Biochemist: A binder that docks along a strand has to satisfy backbone hydrogen bonds while fitting the greasy, polar and charged side chains nearby. What does that take on ADP-ribosylation factor-like protein 9?

The target sequence is: MRPTWKALSHPAWPEEKNKQILVLGLDGAGKTSVLHSLASNRVQHSVAPTQGFHAVCINTEDSQMEFLEIGGSKPFRSYWEMYLSKGLLLIFVVDSADHSRLPEAKKYLHQLIAANPVLPLVVFANKQDLEAAYHITDIHEALALSEVGNDRKMFLFGTYLTKNGSEIPSTMQDAKDLIAQLAADVQ

The starting minibinder is: GIFMRDGPLIASLEDFTMKDIERDQEELRREYRKIGMEVEVVSLELVDIGRYNADLLIEPAKQ

Structure prediction before any mutation:
């Protein structure tokens, strides 16, 4: 089923006023959990999720960052490129233990890279707590990140997230700080 | 170079190829396992074509 007009017309869908940090990745990768972890322990303003779109505003000490999560199932992937021109930063989330779908993740990631050659890229190799998870050096190879040129800033973080956030790896705090800095540098 | 940061133990490698990072990670894993520690590359930053900064997390093995 295609995404509905509700998703495109939702009042919380931001206009051109503020560029957004995009959170993309295949369904099941953990995009929403990464977004919640980025928001944890912070005052936040969120809009109600709509099918396939979830906008969250995260406040830090010195800034306000607006995140847009777009659904990762096939019907929503056609919207990913549409929003790249409005993005400040691309976050791409990958399930490190879903080995059979890593080629699919690679395909869509490289489509995004080709569609916007300069947008800063942060990749989360998520679910590193799972025994089956590839190490992030293997994720780097599986996604062919060596093909990413130095025309854009690119970072890869290994992470894992518990449902209640009781254990947050140090990489998530480092990623929060980096994302805030990248957003500030672009604006 | 290996640096320790505030908070968890982090070893940092600067301006290395992926091949060199993988080799150093393997060596560090072997040495730190002798004292009950695990070593894992937890982040990569692209700094030039094919060259990266890497942070490695060193922590007690947990079961």

Structural biologist: These structures and outcomes are computed predictions, not measurements, and real binding may differ. The binder's third strand pairs with the target's through backbone hydrogen bonds, from binder V42, L44 and L46 to target G158, L156 and M154. The binder's first helix rests against a target helix carrying T137 and H140.

Biochemist: Take that design as the parent, to be replaced whenever a variant ranks higher. Does D48S with L57V in the binder weaken or strengthen binding?

Structural biologist: It weakens predicted binding greatly. In the parent, D48 hydrogen-bonds to target N150, while L57, on the fourth strand, has no steady target contact. The variant cannot be placed reliably. Losing the N150 bond could matter, but the two substitutions aren't separated.

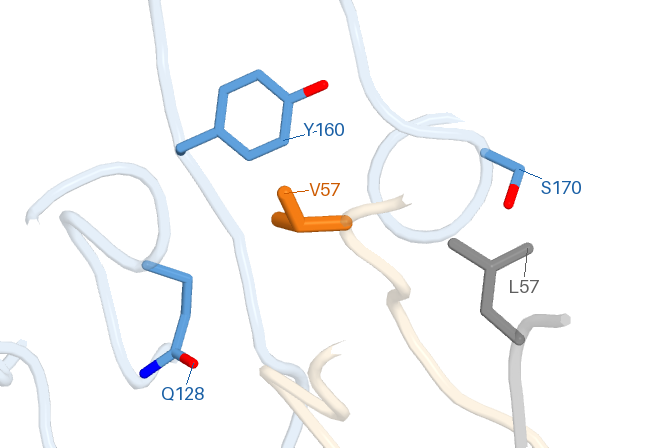
L57V is overlaid on the parent's pose near target Q128, Y160 and S170, with the old side chain gray, the new one orange and target residues blue. Each close-up shows one of several predicted models, with close polar atoms joined by dashes; only those that persist from model to model count as bonds in the text.

Biochemist: Will E22R let the binder engage the target more strongly?

Structural biologist: Yes, more strongly, the model predicts. E22, on the first helix, only lies against target T137. Arginine keeps that contact, hydrogen-bonds to the T137 backbone and forms salt bridges with target D138 and E141. A long, positive side chain apparently suits this acidic patch, even though binder E40 loses its packing against target H135. E22R joins the parent.

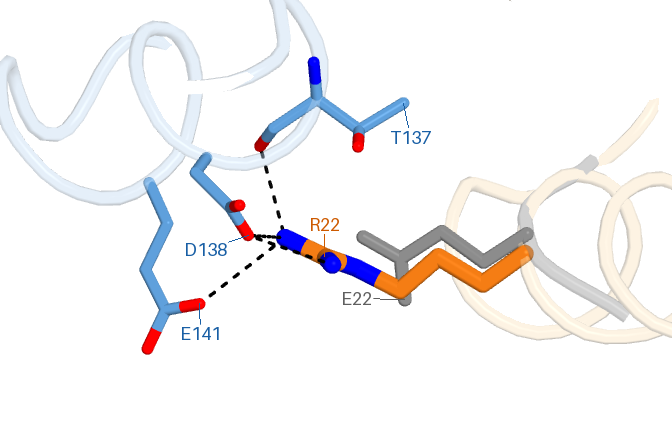
E22R is shown with target T137, D138 and E141.

Biochemist: Would R22H with V41Q tighten or loosen the grip?

Structural biologist: Loosen it sharply in the prediction, leaving no dependable bound arrangement. Histidine is shorter and mostly neutral, so it probably cannot replace arginine's salt bridges. Glutamine brings a polar amide to the third strand, where V41 fits against target I136 and T137. Either could be responsible.

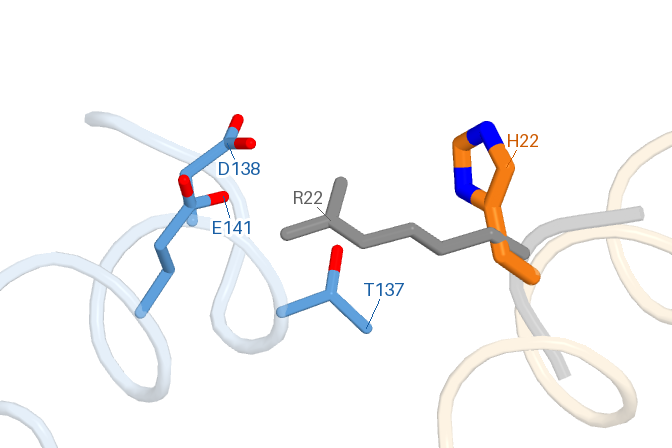
R22H is shown with target T137, D138 and E141.

Biochemist: Does P8E with I10F weaken or strengthen binding?

Structural biologist: It strengthens computed binding. Both sit on the binder's second strand. P8 only grazes target S170, whereas glutamate hydrogen-bonds to it. I10 has no steady contact, and phenylalanine just brushes that same serine. The new bond is a plausible cause, but I can't divide the credit. Both substitutions carry forward.

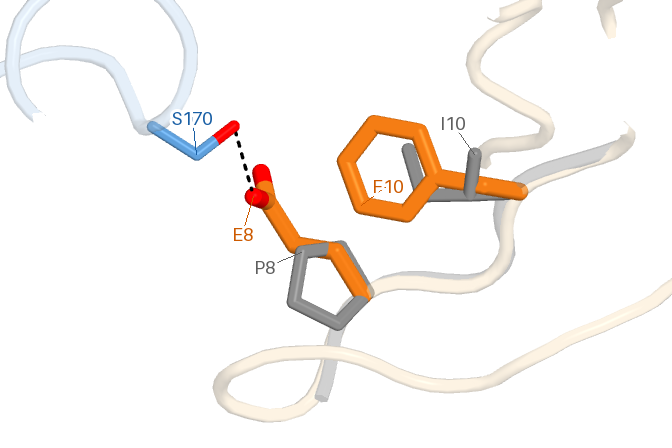
P8E and I10F are shown with target S170.

Biochemist: Will F10Y make the binder engage more strongly?

Structural biologist: No, about as strongly, by the prediction. Either ring skims target S170, and the added hydroxyl gains no evident partner. The parent keeps F10.

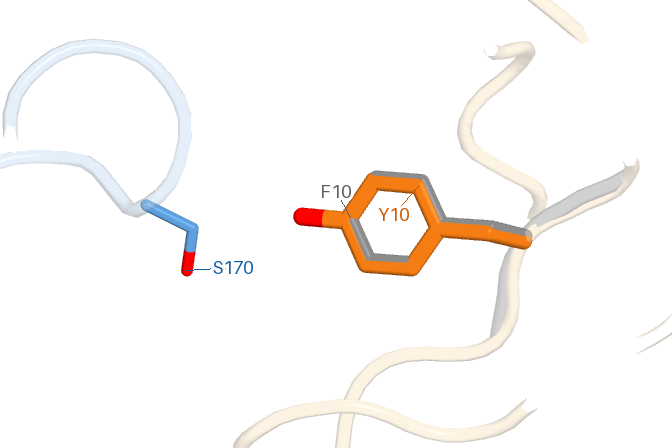
F10Y is shown with target S170.

Biochemist: Would Y52V tighten or loosen the hold?

Structural biologist: It is expected to loosen it a great deal. Y52, on the fourth strand, rests against target H140 and hydrogen-bonds to it. Valine makes no lasting contact, presumably because it lacks both the reach and the hydroxyl. An unfavorable approach between binder D55 and target D174 also disappears, without making up for the loss.

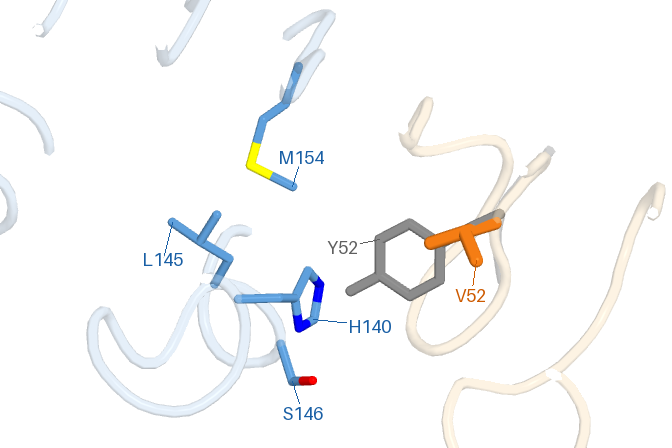
Y52V is shown with target H140, L145, S146 and M154.

Biochemist: Does D48Y weaken or strengthen binding?

Structural biologist: It weakens it severely in the model, which finds no convincing complex. The small carboxylate of D48 hydrogen-bonds to N150 in a target loop, and a bulky ring probably cannot reproduce that geometry.

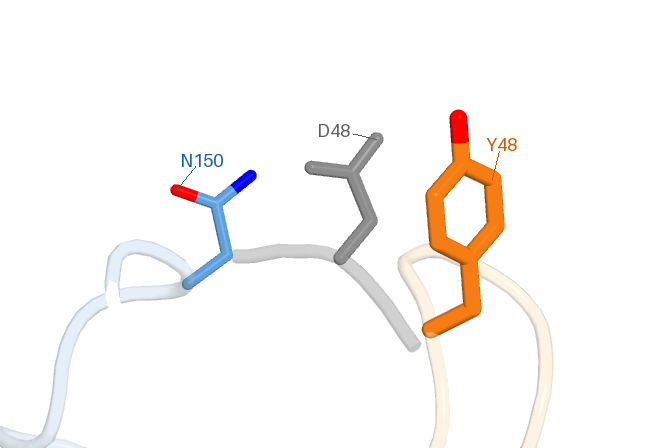
D48Y is overlaid on the parent's pose beside target N150.

Biochemist: Will E40S let it engage more strongly?

Structural biologist: No, predicted binding is about the same. E40, on the third strand, hydrogen-bonds to target H135, and serine loses touch with it. That bond seems dispensable, perhaps because water serves as well. E40 stays.

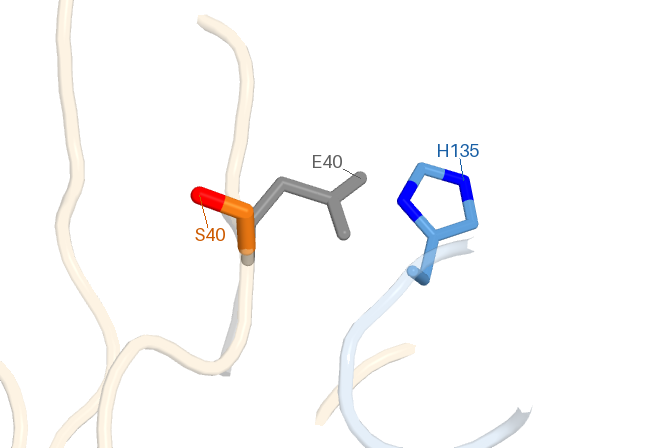
E40S is shown with target H135.

Biochemist: Would R22Q with L46E tighten or loosen the grip?

Structural biologist: The modelled grip is far looser, with no trustworthy placement. Glutamine lacks the charge that R22 offers target D138 and E141. Glutamate puts a charge where L46 lies against target M154, and could be costly to bury. Both are plausible liabilities, and this design doesn't distinguish them.

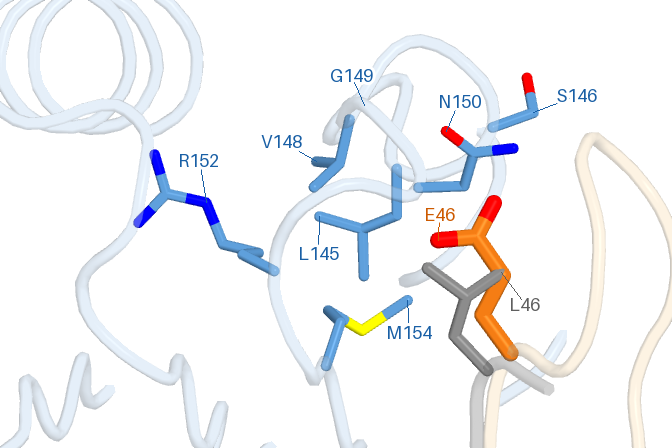
L46E is shown with target L145, S146, V148, G149, N150, R152 and M154.

Biochemist: Does V41T weaken or strengthen binding?

Structural biologist: Neither; the prediction is steady. Threonine has nearly valine's branched shape and sits against the same target residues, I136 and T137. Some polarity seems acceptable when the shape is preserved. The parent retains V41.

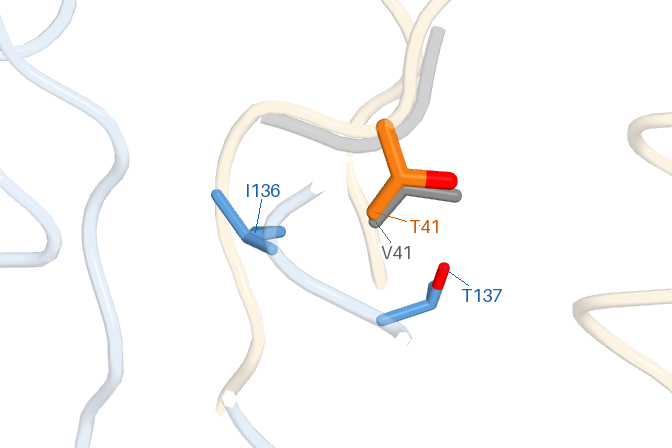
V41T is shown with target I136 and T137.

Biochemist: Will E40N with L46T give stronger engagement?

Structural biologist: No, it is predicted to be much weaker, and the binder's position becomes uncertain. In the parent, E40 bonds to target H135 and L46 nestles against target M154. Since serine is tolerated at position 40, I suspect the shorter, more polar threonine at 46, though neither substitution appears alone.

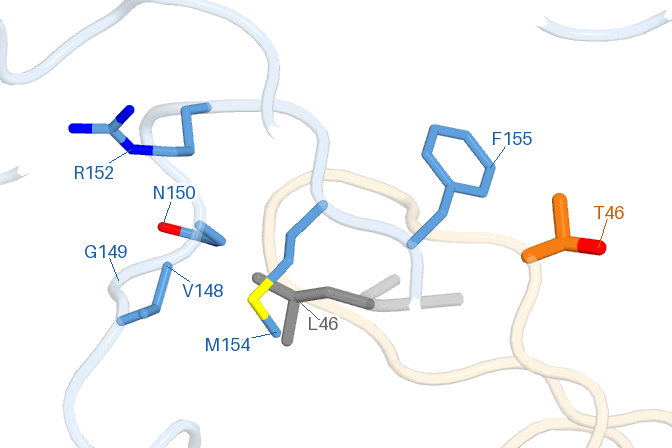
L46T is overlaid on the parent's pose near target V148, G149, N150, R152, M154 and F155.

Biochemist: Would L46F tighten or loosen the hold?

Structural biologist: Loosen it, according to the model. Phenylalanine keeps leucine's backbone bond and packing with target M154, and also reaches target H140, L145 and F155. Binder D55 even stops crowding target D174. Those contacts don't explain the decline, though the larger ring might strain the fit.

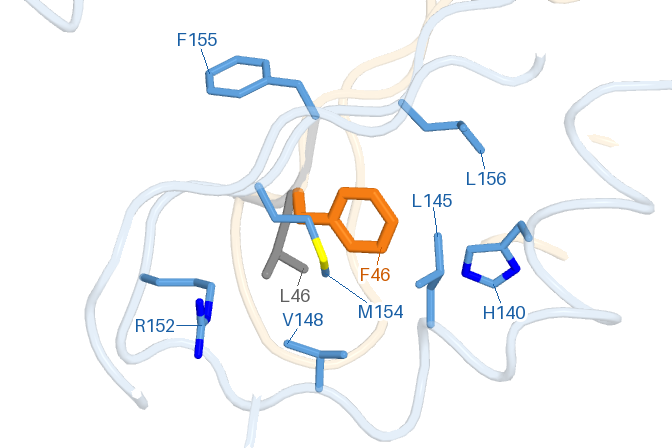
L46F is shown with target H140, L145, V148, R152, M154, F155 and L156.

Biochemist: Does E8K with S43A weaken or strengthen binding?

Structural biologist: It weakens expected binding greatly, and no reliable complex emerges. Lysine reverses the charge of the side chain that hydrogen-bonds to target S170. Alanine removes the hydroxyl from S43, which lies against target F157 in the paired strands. The damage could come from either or both.

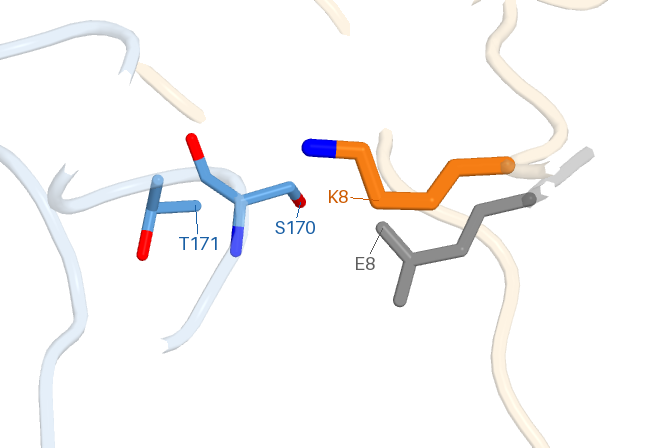
E8K is overlaid on the parent's pose near target S170 and T171.

Biochemist: Will F10G let the binder engage more strongly?

Structural biologist: No, far less strongly in the prediction, with no settled docking. F10 hardly reaches target S170, so that contact explains little. Glycine is flexible and generally poor in strands, so it may destabilize the binder's own sheet.

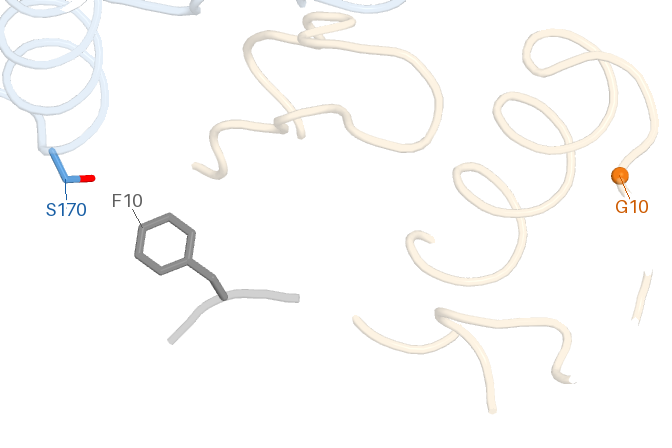
F10G is overlaid on the parent's pose near target S170.

Biochemist: Would E45D with D48E tighten or loosen the grip?

Structural biologist: Loosen it drastically, as modelled, leaving the placement in doubt. E45 lies along target F155, and D48 bonds to target N150. Both charges survive, but one side chain shortens and the other lengthens, suggesting that reach matters at one or both positions.

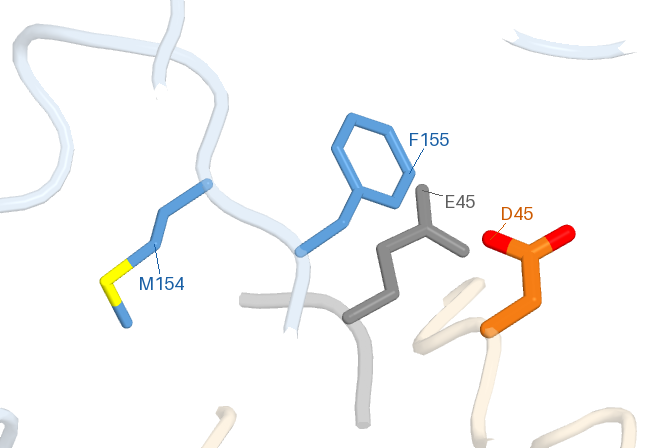
E45D is overlaid on the parent's pose near target M154 and F155.

Biochemist: Does L44E weaken or strengthen binding?

Structural biologist: It weakens computed binding by a wide margin, with no credible bound structure. L44 sits in the middle of the pairing strand, against target H140 and L156, and bonds to the L156 backbone. A carboxylate there would probably have to shed water while giving up leucine's hydrophobic packing.

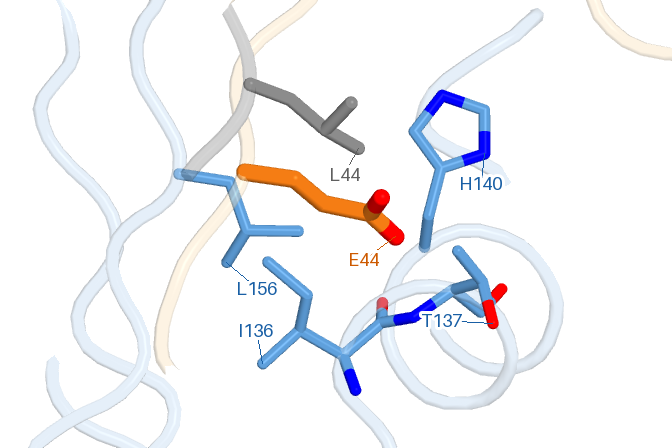
L44E is overlaid on the parent's pose near target I136, T137, H140 and L156.

Biochemist: Will D55L let it engage more strongly?

Structural biologist: Yes, stronger binding is predicted. D55, on the fourth strand, holds a negative charge close to target D174. Leucine only brushes that residue, so the gain probably reflects relief from repulsion more than new packing. D55L carries forward.

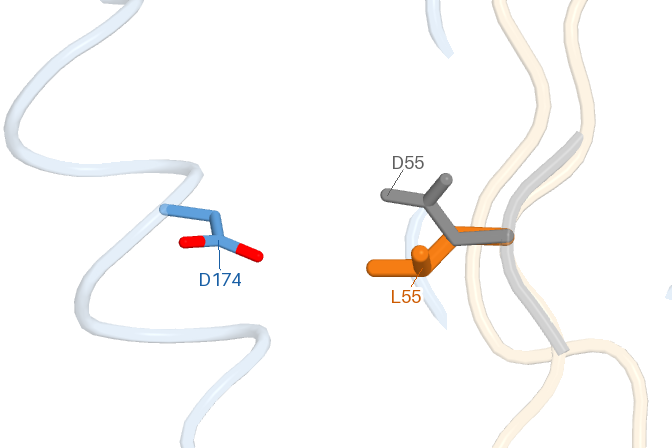
D55L is shown with target D174.

Biochemist: Which design ranks highest overall?

Structural biologist: The one combining P8E, I10F, E22R and D55L. It ranks far above the start, with a confidently predicted interface that also includes a salt bridge from binder R5 to target D174.

Its sequence is: GIFMRDGELFASLEDFTMKDIRRDQEELRREYRKIGMEVEVVSLELVDIGRYNALLLIEPAKQ

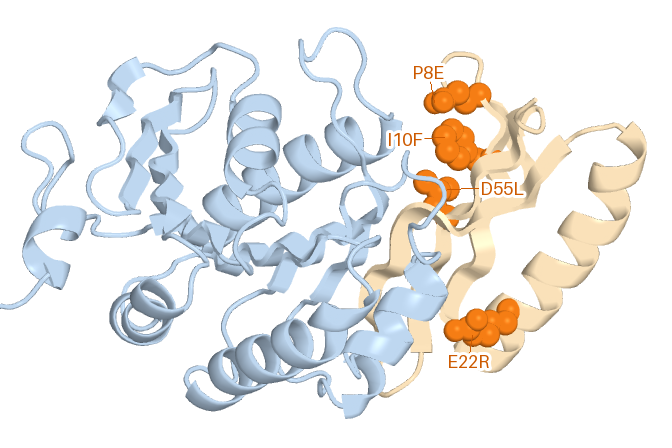
The whole complex shows the target in pale blue and the binder in pale orange, with side chains that differ from the start as orange spheres.

Biochemist: So what does this target want from a binder?

Structural biologist: The predictions favor a strand paired through binder V42, L44 and L46, with leucines at 44 and 46 against target L156 and M154. Around it, they favor arginine at 22 for target D138 and E141, tyrosine at 52 for target H140, aspartate at 48 for target N150, and an uncharged residue such as leucine at 55, near target D174. Glutamate at 8 and an aromatic ring at 10 are favored as a pair beside target S170. Binder position 40 tolerates serine, and 41 accepts valine or threonine.

They argue against a negative charge at binder position 44 or facing the target's acidic residues, glycine at 10, trimming 52 to valine, and bulky rings at 46 or 48. Matching charge and shape appears to count for more than simply touching more of the target.